Side-chain swaps in an antibody Fv modelled against CutA

The target was the cation tolerance protein CutA from the Parcubacteria group.

Target sequence (residues cited without a prefix): MVLIYTTCRDTKEAVNLGTMILKERLASCVNLWPIQTIYHGKNEGELKNELEAVLMIKTMETKIADIEELISKHHSYAIPYIGAIDIRRFNRSYREWMTTVIKQ

Starting Fv (heavy chain H: and light chain L:, each numbered sequentially): VH: EVKLLESGGGLVKPGGSLKLSCTASGIPLSGIWISWVRQIPEKRLEWVASISIKGKTYYPDSVAGRFTISRDNVRNILYLQMSSLRSEDTALYYCARAPNYNYWGQGTLVTVSS VL: DIVMTQAAFSNPVTLGTSASISCRSTKSILSSTGIDFLYWYLQKPGQSPQLLIYQTDMRASGVPNRFSSSGSGTDFTLRISRVEAEDVGVYYCAQETNNRHTFGGGTKLEIK

Computed backbone of the complex, before any changes:
């Protein structure tokens, strides 16, 4: 069981990507929220500060590759980061529900 | 900074072959969908090939069987092998990151003429 | 294949006023996800095309908010408020369905 983490330029992009993922039945649920991001700019010593959104995807390990391809295809960024976070366990009832909504 | 640079255009006779290259920097071709799009100057843009992250290829009927898209992920170069060229293939050929086409090269000119 | 239709010319506009550019498809381009994969591009003289709008109403990075787009299914409109001299060029719509792309013929924006 994994959480897939990516960042989007805004919540609208996160909603659009999350909707695509769910309609393809690649995940059981997505969470999204706005964040502030600080990162290195192009110029030496430059730090950029921008508003973004997190997209967090609750899914199975077997769906990581399909979700990465979908995000990479439709993401606004040239190089989006997409991380999989291992979940030690979900509670049983939630795990059972996930298996009913995620396609084989 | 993402840069795409096409090369390999030139003059070729009908029925001939030509291989175009697109060198990418600032973006790994292995992580994106990328396409060839052509344009007759001052006229319509036409998509002619795409390759997915997994290497699956797509073509319109107008070029299917004559054009082959491929890439070298190690050298970060996209290719278009064109064969059985016709005069209607005369165009400026761009590579562009698909499907949004948010990054374009400057194009390489292919002229098919006797 | 899905044909995208645009008028070749917009009505000429005065700088600082609004312009609208229409695009129509021969079939609905609504995807299974409920999102229309419709795009708008501007090609300025001597330049490669540049993305303005993707997924019908998402502005590309660096595109001013005076550009907007709306529509669904078969009818789509790009609106430009407060037209500036640098907006001169040809505007193309495009769609993607089933990994196949088609472009409109382009609409030239003219300033009076």

All structures and binding effects described here were computed, and none was measured.

(1) H:W33E/H:K54R/L:R59L left predicted affinity essentially unchanged, and the starting design remained the template. In CDR-H1, H:Glu33 replaced aromatic packing against Lys73 with a salt bridge, but L:Glu96 lost its own bridge to that lysine, so the exchange may have gained nothing. H:Arg54 in CDR-H2 paired with Asp66 and Glu69 as the lysine had. L:Leu59 in CDR-L2 kept the backbone hydrogen bond to Arg9.

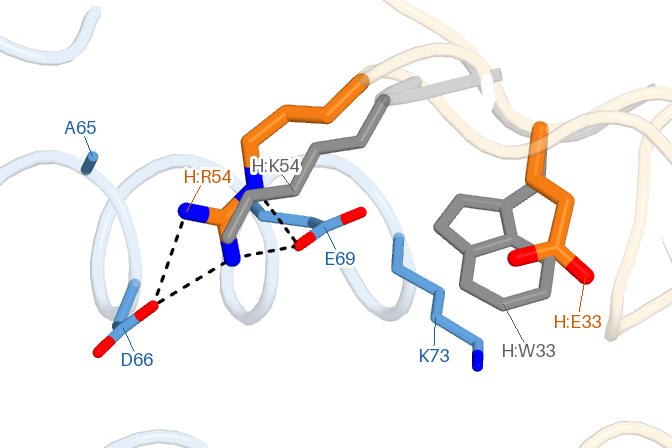
H:K54R and H:W33E near Asp66, Glu69 and Lys73, with old side chains gray, new ones orange and target residues blue. Each close-up shows one of several predicted models, with close polar atoms joined by dashes; the text counts only contacts that most of the models share.

(2) L:I35W lowered predicted affinity and was dropped. This CDR-L1 isoleucine had rested against Asn16 and Met20 on a target helix, and tryptophan also reached Thr19. However, L:Thr33 lost Met20, L:Gln55 lost its hydrogen bond to Asn16, and H:Lys54 lost its bridge to Glu69. The bulky ring may have unsettled the surrounding fit.

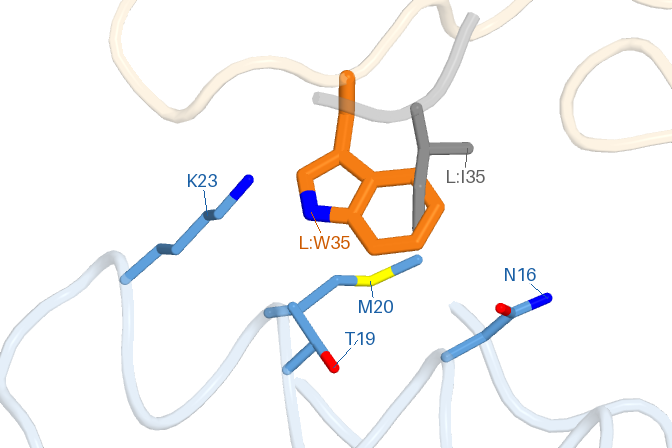
L:I35W beside Asn16, Thr19, Met20 and Lys23.

(3) H:N100F was predicted to boost binding and gave the new template. The CDR-H3 asparagine had only grazed His74 and His75, whereas phenylalanine lay against both histidines and Ser76, where a target helix runs into a loop. Covering this underused surface with a ring probably outweighed the polar contacts lost elsewhere. H:Trp33 also gained hydrogen bonds to Ser72 and the Glu69 backbone.

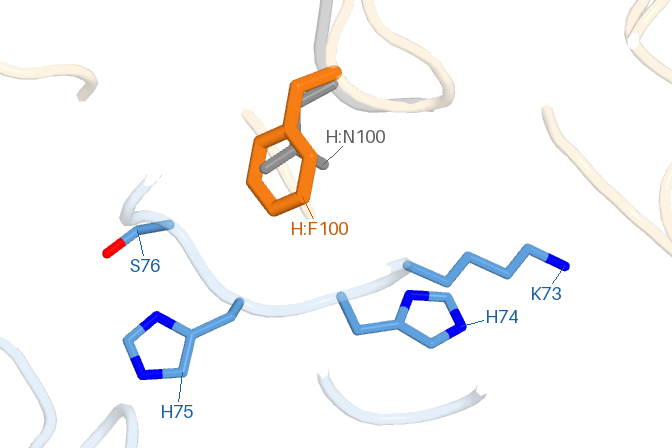
H:N100F beside Lys73, His74, His75 and Ser76.

(4) H:K54R/H:F100L came out level in the prediction, and the template was kept. H:Arg54 added a salt bridge to Glu69 alongside the one to Asp66, while H:Leu100 retained His74 but lost His75 and Ser76. Either these effects cancelled or a smaller hydrophobic residue sufficed at H:100.

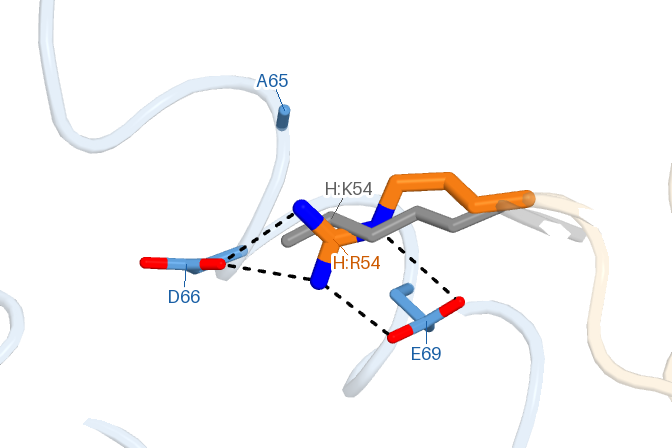
H:K54R near Ala65, Asp66 and Glu69.

(5) With H:W33E/H:K54R/H:F100P, predicted affinity fell steeply, and the variant was discarded. No reliable binding arrangement emerged, so the new contacts were unknown. The first two swaps had been tolerated in variant 1, which cast suspicion on proline: it removed the ring covering His74 to Ser76 and could have distorted CDR-H3.

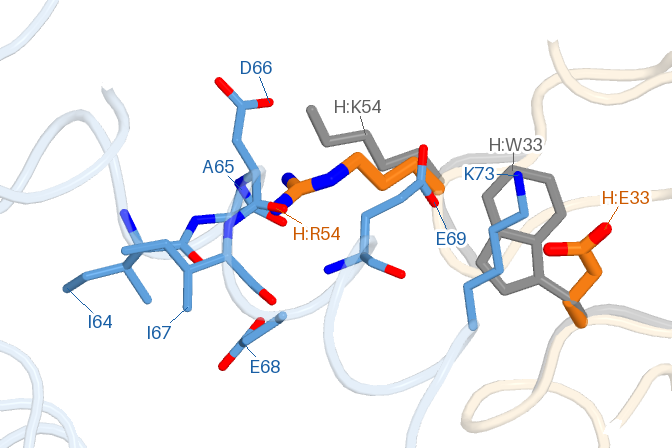
H:K54R and H:W33E overlaid on the template's pose, near Asp66, Glu69 and Lys73.

(6) H:N102D/L:T33W came out ahead in the prediction and became the template. In CDR-L1, L:Thr33 had touched Met20 and Lys23. Tryptophan kept these, extended to Glu24, Leu70 and His74, and hydrogen-bonded to Glu24. H:Asp102 in CDR-H3 stayed at the fringe of Ser76, like the asparagine before it. The broad indole was the likelier source of the gain, although neither swap was tested alone.

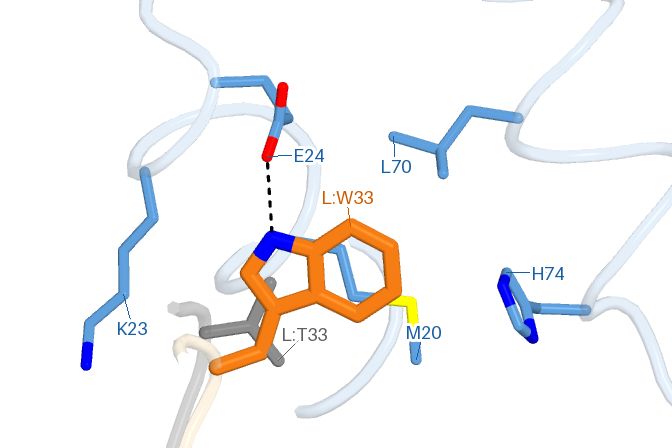
L:T33W among Met20, Lys23, Glu24, Leu70 and His74.

(7) H:I27E/H:D102W/L:Y54L was predicted to be highly damaging and was rejected. H:Glu27 in CDR-H1 lost Ala78 and placed a charge beside nonpolar Ile79. H:Trp102 spread over Ser76, Tyr77 and Ala78, while the hydrogen bonds of H:Arg97 shifted to other backbone sites. At framework position L:54, leucine could not replace the tyrosine's hydrogen bond to Arg9. Any of these changes could have contributed.

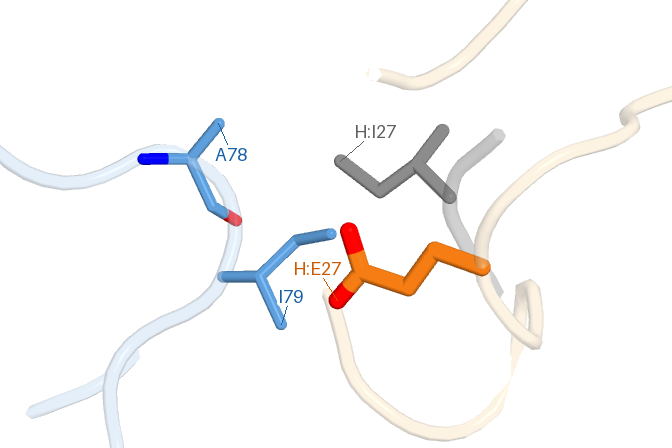
H:I27E beside Ala78 and Ile79.

(8) H:I27V/H:G31A/H:P99G was predicted to be tolerated but did not replace the template. H:Val27 kept Ile79 and lost Ala78, H:Ala31 remained marginal to Ser72, and H:Gly99 in CDR-H3 gave up most of the proline's contact with Lys73. These small packing contacts appeared dispensable, so losing Ala78 alone probably did not explain variant 7.

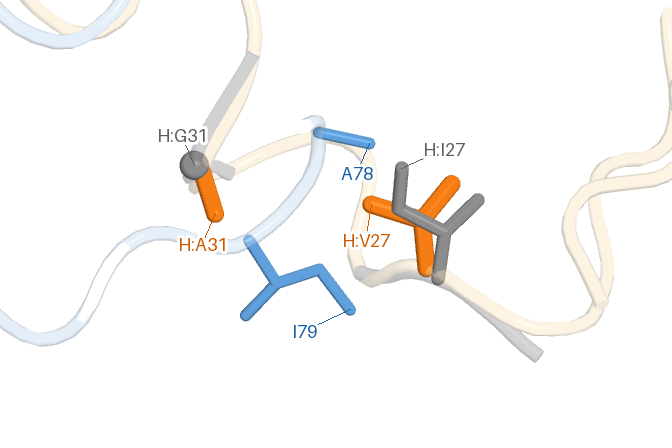
H:I27V and H:G31A, shown with Ala78 and Ile79.

(9) Predicted affinity was far lower for H:F100D/L:R59G, which yielded no dependable model of the complex and was set aside. Aspartate put a small charged group where phenylalanine had covered the histidines, plausibly a poor match. L:Arg59 had bonded to Arg9 through its backbone, which glycine retains, although added flexibility in CDR-L2 could also have mattered.

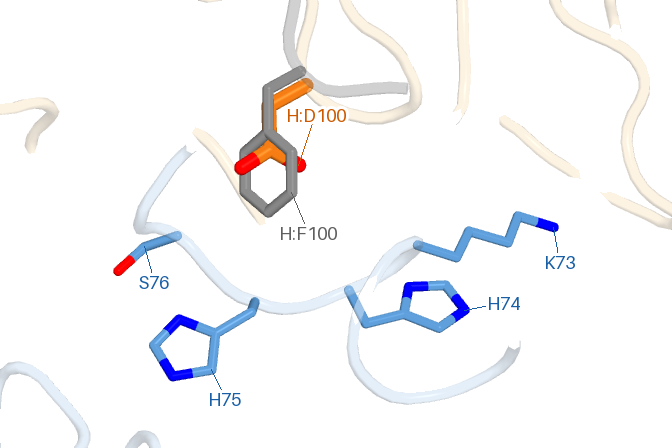
H:F100D overlaid on the template's pose, beside Lys73, His74, His75 and Ser76.

(10) H:R97N was predicted to diminish binding and was not retained. The CDR-H3 arginine had hydrogen-bonded to the backbone of His75 and Ser76 and leaned against Ala78. Asparagine made no persistent contact with the target, presumably because it was too short to reach the loop's carbonyl groups.

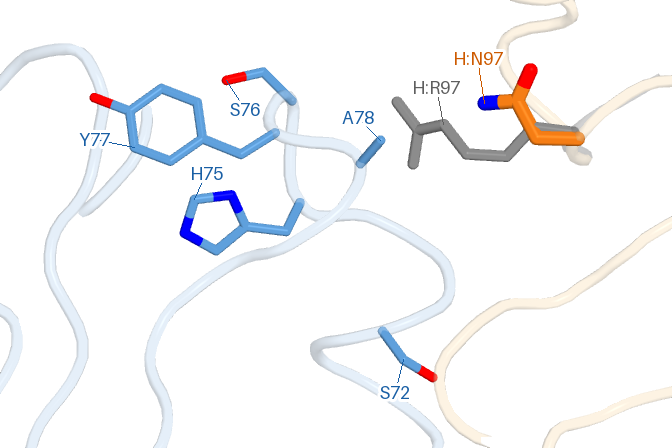
H:R97N near Ser72 and the loop from His75 to Ala78.

(11) H:W33I/H:F100R/L:M58L came out far behind in the prediction, leaving the template in place. H:Ile33 kept only Lys73, forfeiting the tryptophan's packing and hydrogen bonds at Glu69 and Ser72. H:Arg100 bonded to the backbone of His74 and His75 instead of lying against them, and L:Leu58 in CDR-L2 kept Lys12 but lost Arg9. The new polar contacts apparently did not compensate for removing both aromatic rings, though the swaps could not be separated.

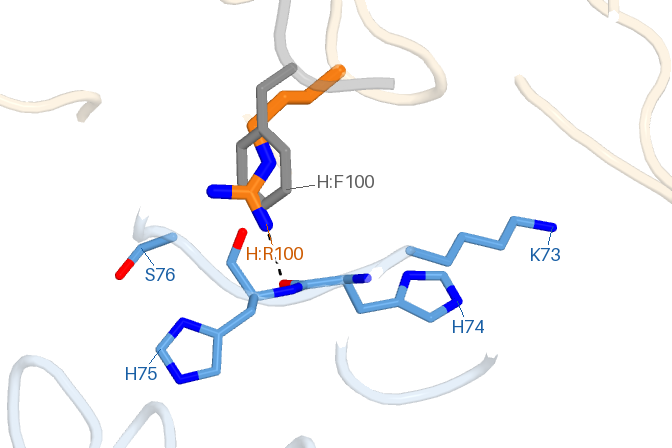
H:F100R beside Lys73, His74, His75 and Ser76.

(12) Predicted affinity rose with H:W33F/H:K54R/L:I35N, and all three swaps entered the template. H:Phe33 still covered Glu69 and Lys73, without the tryptophan's hydrogen bonds. H:Arg54 formed salt bridges with both Asp66 and Glu69, where lysine had bridged only to Asp66. L:Asn35 largely withdrew from Asn16, while L:Trp33 gained Asn16 and Thr19, perhaps using the vacated space. Since H:K54R had also appeared in variants with no gain, it could not be credited alone.

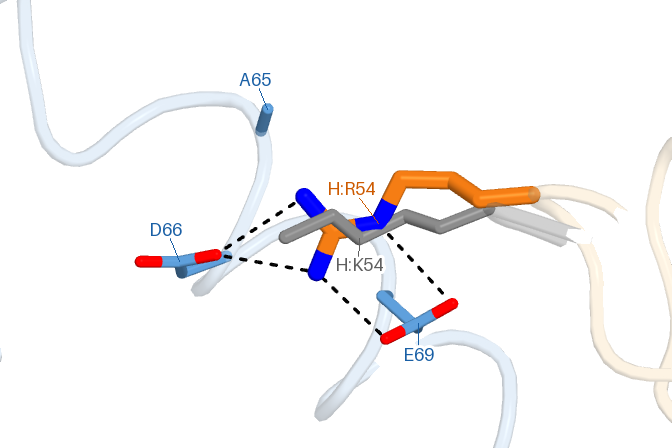
H:K54R shown with Ala65, Asp66 and Glu69.

(13) H:I53N/H:R97W sharply reduced predicted affinity and was abandoned. H:Asn53 in CDR-H2 kept Glu69 but lost Ser72. H:Trp97 lay against Tyr77 and Ala78 without the arginine's backbone hydrogen bonds, and H:Ile27, H:Pro28 and H:Tyr103 lost their hold on Ala78 or Ile79. Together with variant 10, this suggested that the loop needed a long hydrogen-bond donor, for which bulk was no substitute.

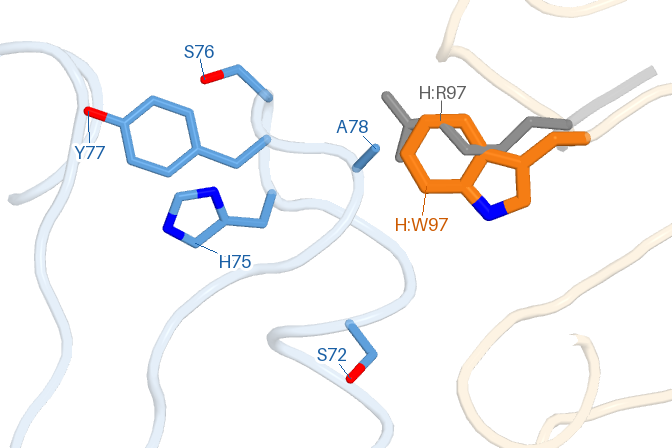
H:R97W near Ser72 and the loop from His75 to Ala78.

(14) H:G26N made no appreciable difference to predicted affinity and was not adopted. Glycine and asparagine alike only skimmed Ile79 from the edge of CDR-H1. A new hydrogen bond between H:Ser52 and Glu69 brought no evident benefit.

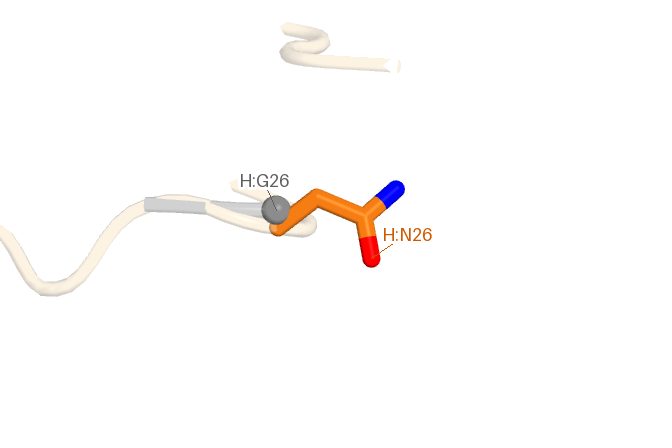
H:G26N, with no target residue close enough to be drawn.

(15) L:S32I/L:Q55N was predicted to diminish binding greatly, and the template stood. L:Ile32 in CDR-L1 remained peripheral, near Lys23 and Glu24. In CDR-L2, the shorter L:Asn55 lost the glutamine's faint contacts with Asn16, Met20 and His74. Elsewhere, L:Trp33 traded Asn16 for Glu24, and H:Arg97 lost its bond to His75. The modest contacts at the swapped positions did not explain so large a fall.

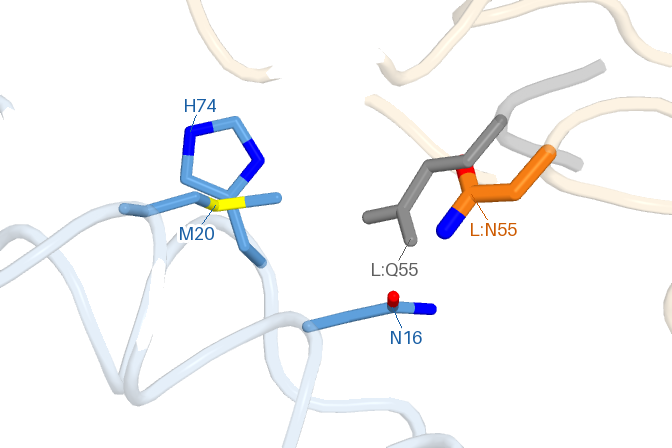
L:Q55N near Asn16, Met20 and His74.

(16) For H:F33V/H:P99D/L:E96A, predicted affinity dropped severely, no credible complex was obtained, and nothing was carried forward. All three original residues had engaged Lys73: H:Phe33 and H:Pro99 by packing, and L:Glu96 in CDR-L3 by a salt bridge. Dismantling this enclosure probably cost more than an aspartate near the lysine could recover.

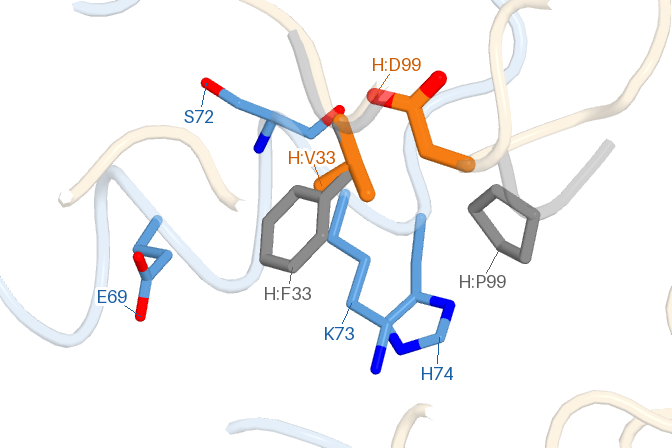
H:F33V and H:P99D overlaid on the template's pose, near Glu69, Ser72, Lys73 and His74.

(17) H:F33Y/H:I53W fell well behind in the prediction and was rejected. H:Tyr33 kept Lys73 but lost Glu69, while H:Trp53 kept Glu69 but lost Ser72. Both larger side chains thus touched less of the helix, suggesting crowding, although the fault could not be assigned to either.

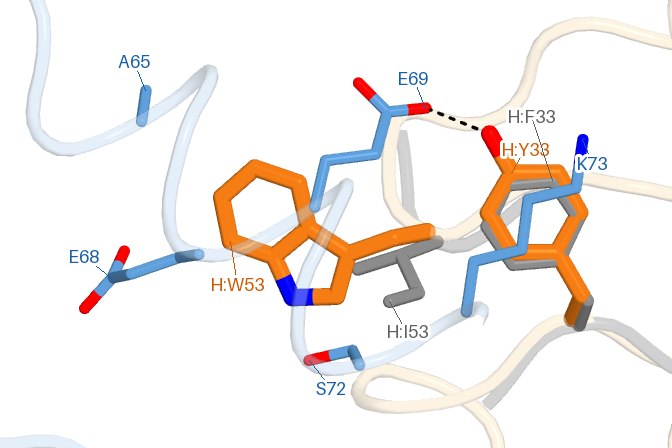
H:I53W and H:F33Y beside Ala65, Glu68, Glu69, Ser72 and Lys73.

(18) H:S52T/L:R59K was predicted to be neutral, and the template was unchanged. H:Thr52 in CDR-H2, like serine, made only glancing contact with Glu69. L:Lys59 preserved the backbone hydrogen bond to Arg9, as leucine had in variant 1, consistent with a contact that did not require arginine.

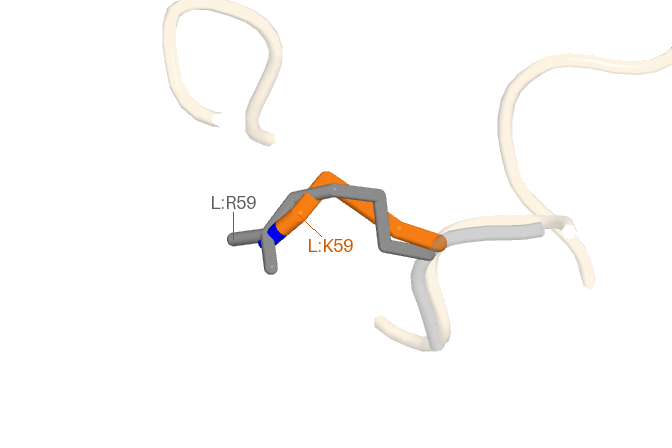
L:R59K, with no target residue near enough to be shown.

The best design overall was variant 12, carrying H:W33F/H:K54R/H:N100F/H:N102D/L:T33W/L:I35N. Its interface was modelled with confidence, and its predicted affinity was far higher than that of the starting Fv.

Final sequence: VH: EVKLLESGGGLVKPGGSLKLSCTASGIPLSGIFISWVRQIPEKRLEWVASISIRGKTYYPDSVAGRFTISRDNVRNILYLQMSSLRSEDTALYYCARAPFYDYWGQGTLVTVSS VL: DIVMTQAAFSNPVTLGTSASISCRSTKSILSSWGNDFLYWYLQKPGQSPQLLIYQTDMRASGVPNRFSSSGSGTDFTLRISRVEAEDVGVYYCAQETNNRHTFGGGTKLEIK

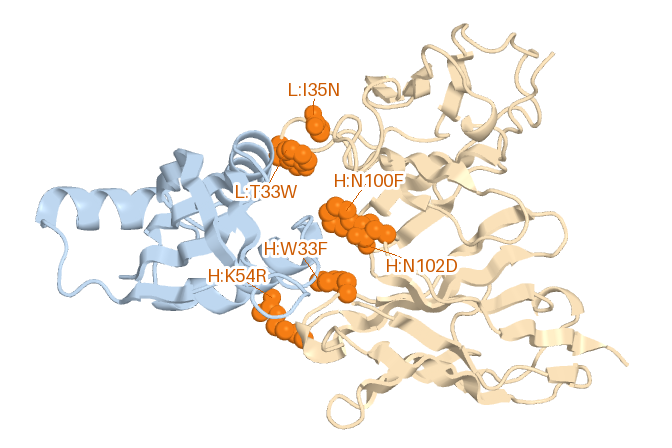
The final complex, with the target pale blue, the binder pale orange and side chains differing from the start as orange spheres.

For this target, the predictions favored a hydrophobic residue at H:100 over His74 to Ser76, with phenylalanine best supported, and arginine at H:97 to reach the adjoining loop backbone. They also favored, within combined swaps, tryptophan at L:33 across Met20 and Lys23, phenylalanine at H:33 against Glu69 and Lys73, and a small residue at L:35. The preferred design matched the target's charges, with a basic residue at H:54 facing Asp66 and Glu69, L:Glu96 and L:Asn99 meeting Lys73, and L:Asp57 pairing with Lys12.

The predictions argued most directly against tryptophan at L:35 and asparagine at H:97. Combined swaps further cautioned against charge or proline at H:100, tryptophan at H:97, replacing H:Ile53, stripping the residues around Lys73, and changing L:Ser32 and L:Gln55 together. Modest swaps at H:26, H:31 and H:52 were tolerated but offered no predicted gain.